The target is a Bet v I/major latex protein domain-containing protein from Papaver, with the sequence: MALIHNLEVVYKAKCSVEKLYIILIRDVHTLLQYVPELIHSVQVFPGDGEVCVGTVLVSEYVQEKVTAVDHKNMSITTKIFEGDLTNDYTSIGYTLTITPVQGDGNYNCSVKWSIYYEKAGEGVPDPTSFTKFLEDLTKELDTNLLK

The starting design is a 71-residue minibinder: DYDSMSAADQAFFDILSNLLRQNVANLKADPGDPEYIKKLRNALRNYAQYVGTDSELYKEGEALLAEAEAQ

Predicted starting complex, target first:
């Protein structure tokens, strides 16, 4: 059995749970409208359907297949099958979960990215550039949604 | 059977087939490029996992990769 590694990024967001769910999960093709400095293209295949298991997401960085989605609990899991990340990781994907935050007047939700990956070789570092990108993306999105 | 697939599965099959086809062409055009070798290896792995290994496209890519890695 291959070794599966995990990294987590958690960002406490000020915007509403509903807005983050719509943009990050339900209508992800709209993401570039809010973070144009970080993402210049996002396509969803098939392009006329709700995001579901089997949906393919294509950006300038990665191509990924949705392997699980729970719209009620605002969670989506993808496997990245194409992009520069696949050079160093024979398996890499993530689960994104958006959770309401209770008892904290400054923040309305928690955005968690759980990255699961298998390294192509012993000298491969953890994908910390990818985790930083996800954190920066989430922060920029939160900032722009509050404007 | 392509026609029996869901729309999402057809899109994924088409994407994987096009990626493999493109990476075969890229490595043929520049046979020593280590980046193209890595990309072809990834394309073959995904194609094998989700499509299979029986197609002429897969066999061509597999042979090309084996030749390139022997260099």
């Amino acid at each position: 059995m291959a070794l599966i590694h995990n990294l987590e990024v958690v960002y406490k967001a000020k915007c509403s749970v509903e807005k983050l769910y719509i943009i990050l999960i339900r209508d992800v093709h709209t993401l570039l409208q809010y973070v144009p400095e970080l993402i210049h293209s996002v396509q969803v295949f098939p392009g006329d359907g709700e995001v579901c298991v089997g949906t393919v997401l294509v950006s300038e960085y990665v191509q990924e297949k949705v392997t699980a989605v729970d719209h009620k609990n605002m969670s989506i899991t993808t496997k990245i099958f194409e992009g520069d990340l696949t050079n160093d990781y024979t398996s890499i994907g993530y689960t994104l979960t958006i959770t309401p935050v209770q008892g904290d007047g400054n923040y309305n939700c928690s955005v968690k990215w759980s990255i699961y990956y298998e390294k192509a070789g012993e000298g491969v570092p953890d994908p910390t550039s990818f985790t930083k990108f996800l954190e920066d993306l989430t922060k920029e999105l939160d900032t722009n949604l509050l404007k | 059977d392509y026609d029996s697939m869901s729309a999402a599965d057809q899109a994924f099959f088409d994407i994987l087939s096009n990626l493999l086809r493109q990476n075969v062409a890229n490595l043929k055009a520049d046979p020593g490029d280590p980046e193209y070798i890595k990309k072809l290896r990834n394309a073959l792995r995904n194609y094998a996992q989700y499509v299979g290994t029986d197609s002429e496209l897969y066999k061509e890519g597999e042979a090309l990769l084996a030749e390139a890695e022997a260099q």

The site spans target strands carrying Phe45, Val56, Lys65 and Lys79 to Glu82, a loop residue, Pro46, and a helical stretch with Asp84, Thr86 and Asn87. The binder's first helix lays mainly hydrophobic side chains against Pro46, Val56 and Phe81, while its second makes largely polar contacts from Phe81 to Thr90. All structures and binding outcomes described here are computed, not measured. Each design is compared with the reference, the best design up to that point.

Once A8V and Q49D are made, the predicted interaction with the target is strengthened. In the first helix, Val8 keeps alanine's contacts with target Pro46 and Gly54, and the binder's Ala11 and Ile15 now reach target Phe45. In the second, Asp49 loses glutamine's marginal contact with target Lys79. Fuller hydrophobic packing may explain the gain, although the mutations are not separated. Both enter the reference.

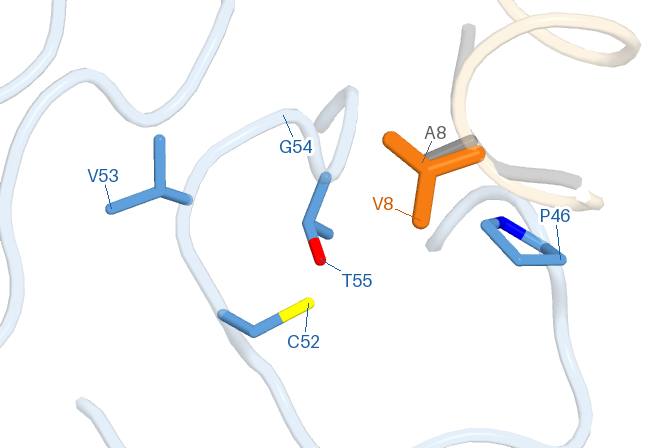
A8V near target Pro46 and Gly54, with the old side chain gray, the new one orange and target residues blue. Throughout, dashed lines are the polar contacts of just the one model drawn; the text counts only contacts that most of the models share.

Bearing F12Y and Y50F, the binder is predicted to bind more strongly. Tyr12, in the first helix, packs against target Val56, Lys65 and Phe81 as phenylalanine did, and Phe50, in the second, still only grazes Lys65. One ring gains a hydroxyl and the other loses one, but the unchanged contacts leave the improvement unexplained. Both are carried forward.

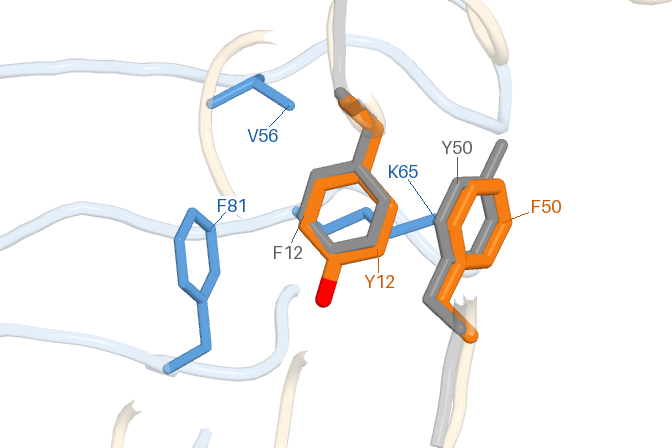
F12Y and Y50F with target Val56, Lys65 and Phe81.

Taken on its own, L19V appears to disfavor binding in the model. Leu19, in the first helix, rests on target Phe81 and Glu82, whereas the shorter valine reaches only Glu82. A salt bridge from binder Lys39 to Glu82 also disappears. Leucine's length seems to matter, and it is retained.

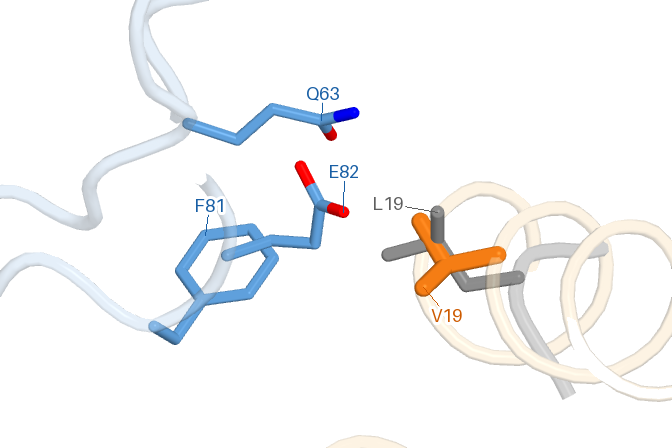
L19V with target Gln63, Phe81 and Glu82.

When the variant with V8I and A11I is assessed, it is predicted to bind about as strongly as the reference. Ile8 keeps valine's contacts, but Ile11 holds only target Pro46 and loses Phe45. Binder Tyr12 and Ile15 lose target Val56 and Phe45, respectively, while the second helix gains contacts, including a salt bridge from Lys38 to target Asp88. These shifts may cancel out, and the reference stands.

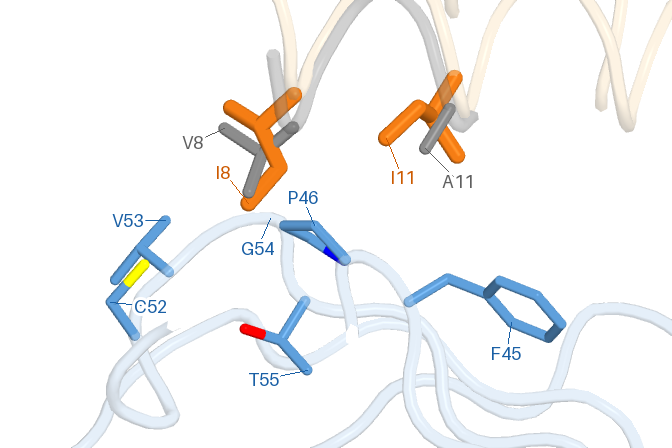
V8I and A11I with target Phe45, Pro46 and Gly54.

Once L19K and K39F are introduced, the predicted interaction is severely undermined, and the binder has no reliable placement. The pair puts a charge where Leu19 meets target Phe81 and removes the second-helix lysine that pairs with target Glu82 and Asp84. Either could be responsible.

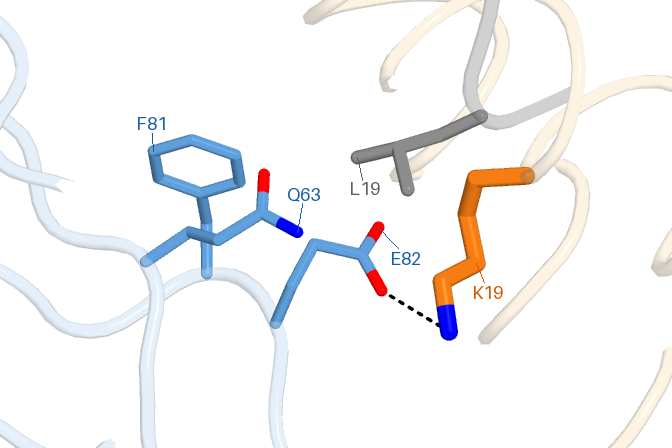
L19K with target Gln63, Phe81 and Glu82.

With A11F and E35Q, the binder is expected to bind far less strongly, and its position is uncertain. Phenylalanine may be too bulky where Ala11 meets target Phe45 and Pro46. Glutamine could in principle keep the hydrogen bond from Glu35, in the second helix, to target Asn87, but its effect is not isolated.

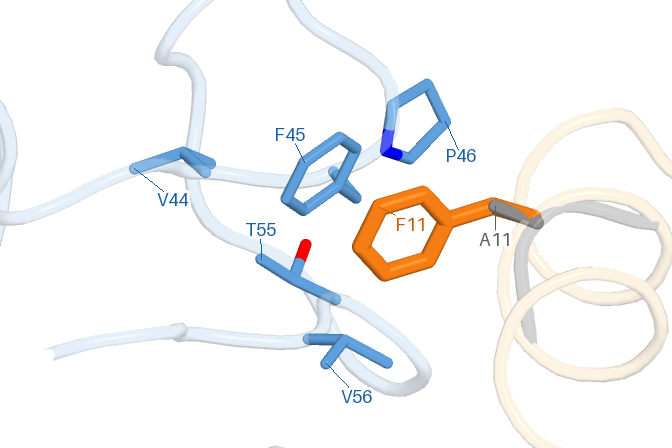
A11F, laid onto the reference pose, with target Phe45 and Pro46.

Taken together, I15K and K38Q appear to disfavor binding in the prediction. Lys15 keeps isoleucine's contacts with target Phe45 and Phe81 but loses Val56, and Gln38, in the second helix, still touches target Asn87. Binder Asn46 gains a hydrogen bond to target Lys79, but Leu16, Glu35 and Lys39 lose their links to target Phe81, Asn87 and Asp84, respectively. A charge on this hydrophobic patch is a plausible cause, and neither mutation is kept.

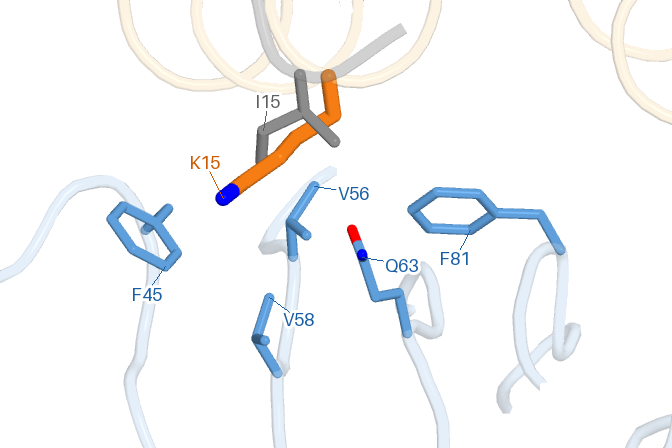
I15K with target Phe45, Val56 and Phe81.

Assessed for binding, the N46W variant is predicted to hold the target more strongly than the reference. Asn46, in the second helix, makes a hydrogen bond to the backbone of target Phe81; tryptophan instead packs against both Lys79 and Phe81. Its broad ring suits an aromatic neighbor and the aliphatic stem of a lysine, which probably outweighs the lost bond. This design becomes the reference.

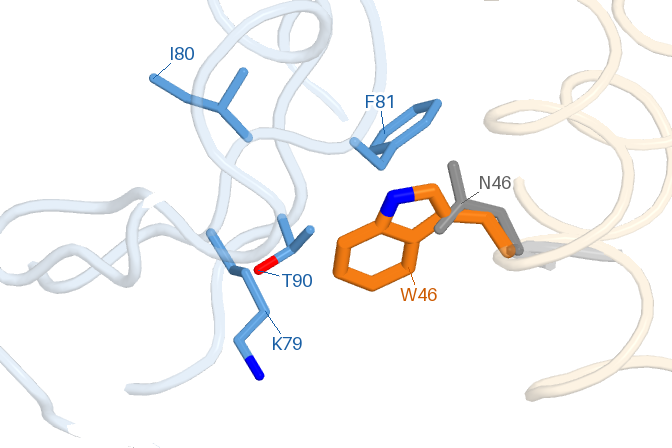
N46W with target Lys79 and Phe81.

Once A11M and Y12N are made, the computed interaction is greatly weakened and no dependable pose emerges. Methionine adds bulk where Ala11 meets target Phe45, while asparagine removes the ring spanning target Val56, Lys65 and Phe81. Crowding, lost packing or both may be at work.

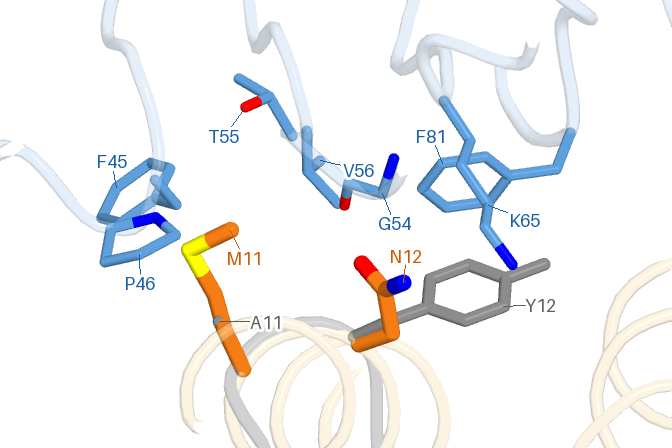
A11M and Y12N, laid onto the reference pose, with target Phe45, Val56, Lys65 and Phe81.

Bearing W46L, the binder is predicted to bind much less strongly. Leucine touches target Phe81 but not Lys79. The binder's Leu16 and Leu19 also come off Phe81, and its Lys38 off target Asn87. Hydrophobicity alone seems insufficient at this position.

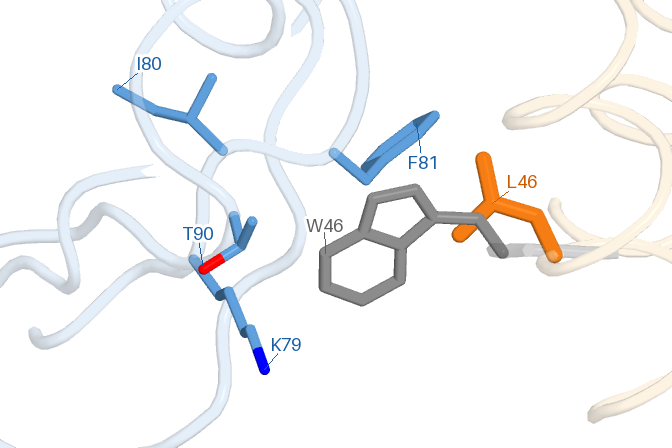
W46L with target Lys79 and Phe81.

On its own, W46S appears to disfavor binding strongly in the model. Serine restores the hydrogen bond to the backbone of target Phe81, and binder Asp49 forms a salt bridge with target Lys79, but the ring's packing is gone and binder Ala11 leaves target Phe45. These polar contacts apparently cannot replace tryptophan, which stays.

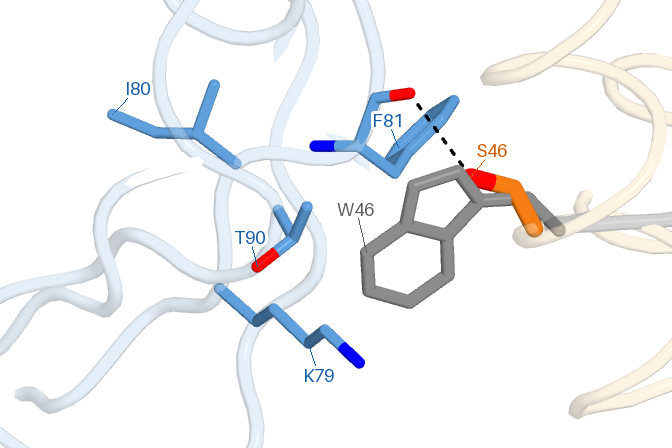
W46S with target Lys79 and Phe81.

When L19V is assessed in the Trp46 background, the variant is predicted to bind far less strongly than the reference. Leu19 here touches target Gln63, Phe81 and Glu82, and valine keeps only Glu82. Binder Glu35 no longer sits near the like-charged target Asp84, but any relief seems too small to offset the lost packing.

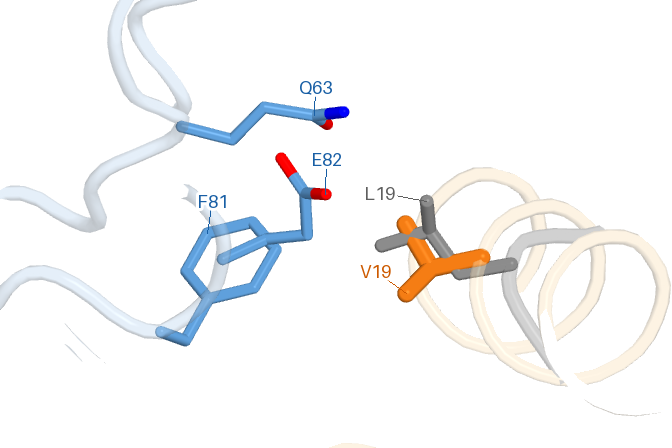
L19V with target Gln63, Phe81 and Glu82.

Once A11K and L19F are in place, the predicted interaction is badly undermined, leaving the binding mode unresolved. Lysine brings length and charge against target Phe45, and phenylalanine may not fit leucine's space between target Gln63, Phe81 and Glu82. Their contributions cannot be told apart.

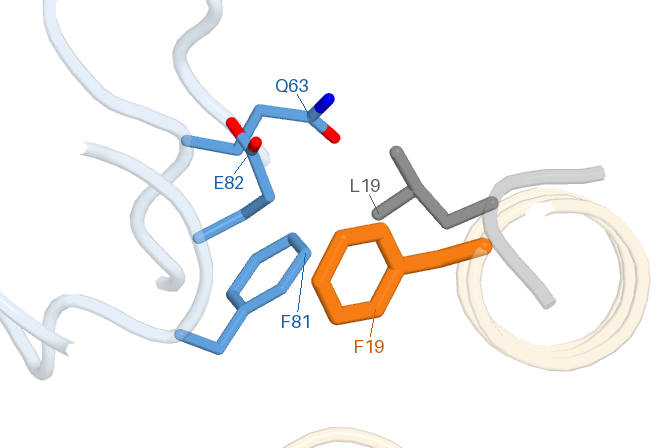
L19F with target Gln63, Phe81 and Glu82.

Carrying Y12W and L19M, the binder is expected to bind far less strongly. Trp12 keeps tyrosine's partners, while Met19 loses target Gln63. Binder Ala11 and Ile15 leave target Phe45, and Leu16 leaves Phe81, suggesting that one or both new side chains unseat the first helix.

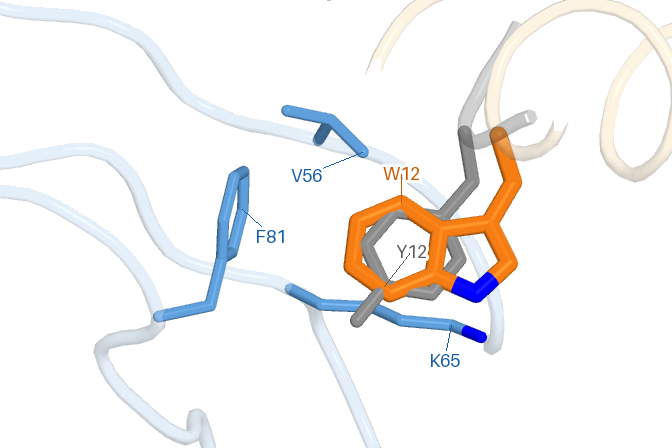
Y12W with target Val56, Lys65 and Phe81.

Taken alone, E35F appears to disfavor binding in the prediction. It removes a negative charge near target Asp84, but trades the hydrogen bond to target Asn87 for a glancing contact. Binder Lys38 also loses Asn87, and Lys39 its salt bridge to Asp84. This polar network seems worth more than the repulsion avoided.

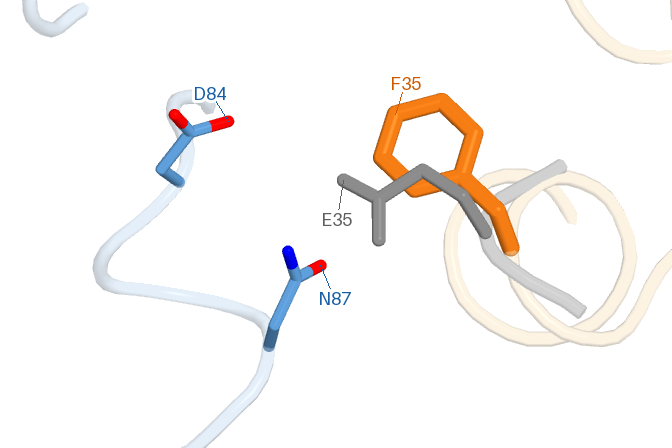
E35F with target Asp84 and Asn87.

Assessed against the reference, the variant with V8T and L19F is predicted to bind much less strongly, with no trustworthy pose. Threonine puts a hydroxyl where valine meets target Pro46 and Gly54. L19F is common to two such results, which casts suspicion on it, although it is never tested alone.

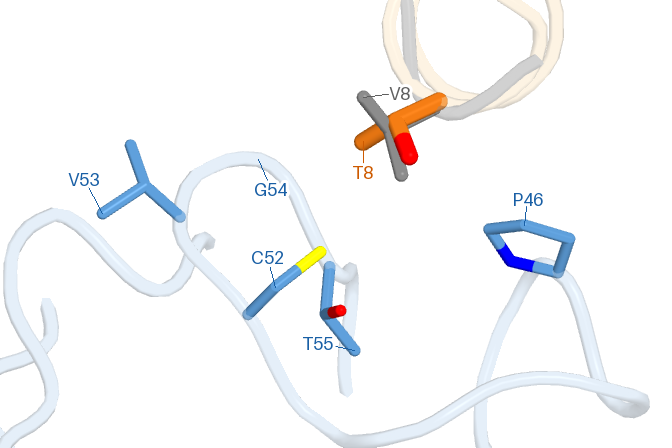
V8T, laid onto the reference pose, with target Pro46 and Gly54.

The best design overall combines A8V, F12Y, N46W, Q49D and Y50F. It has a confidently modelled interface and is predicted to bind far better than the starting design: DYDSMSAVDQAYFDILSNLLRQNVANLKADPGDPEYIKKLRNALRWYADFVGTDSELYKEGEALLAEAEAQ

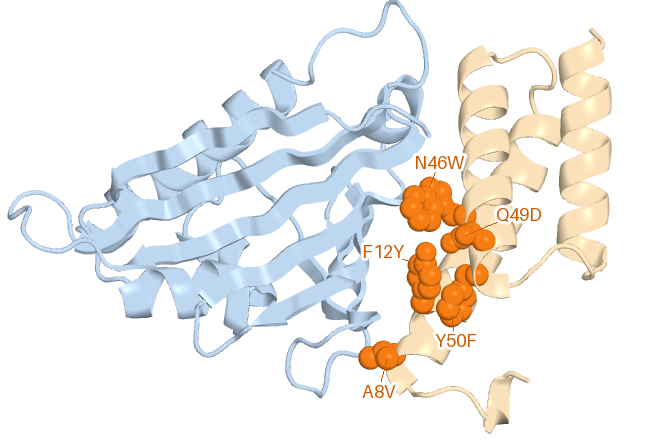
The final complex, with the target pale blue, the binder pale orange and the side chains that differ from the start as orange spheres.

The predictions favor a binder that surrounds target Phe81 with hydrophobic side chains: an aromatic residue at 12, isoleucine at 15, leucines at 16 and 19, and tryptophan at 46, which also covers target Lys79. Single mutations give the clearest support to Trp46 and Leu19. Near target Phe45 and Pro46, valine or isoleucine is accommodated at binder position 8, while no design with a residue larger than alanine at 11 improves on its reference. Toward target Asp84, Thr86 and Asn87, the predictions favor keeping the binder's polar Glu35, Lys38, Lys39 and Asn42. They count against shortening Leu19, shrinking Trp46 or placing phenylalanine at 35 and, on the weaker evidence of paired mutations, against charges or extra bulk at positions 11 and 19 or a charge at 15.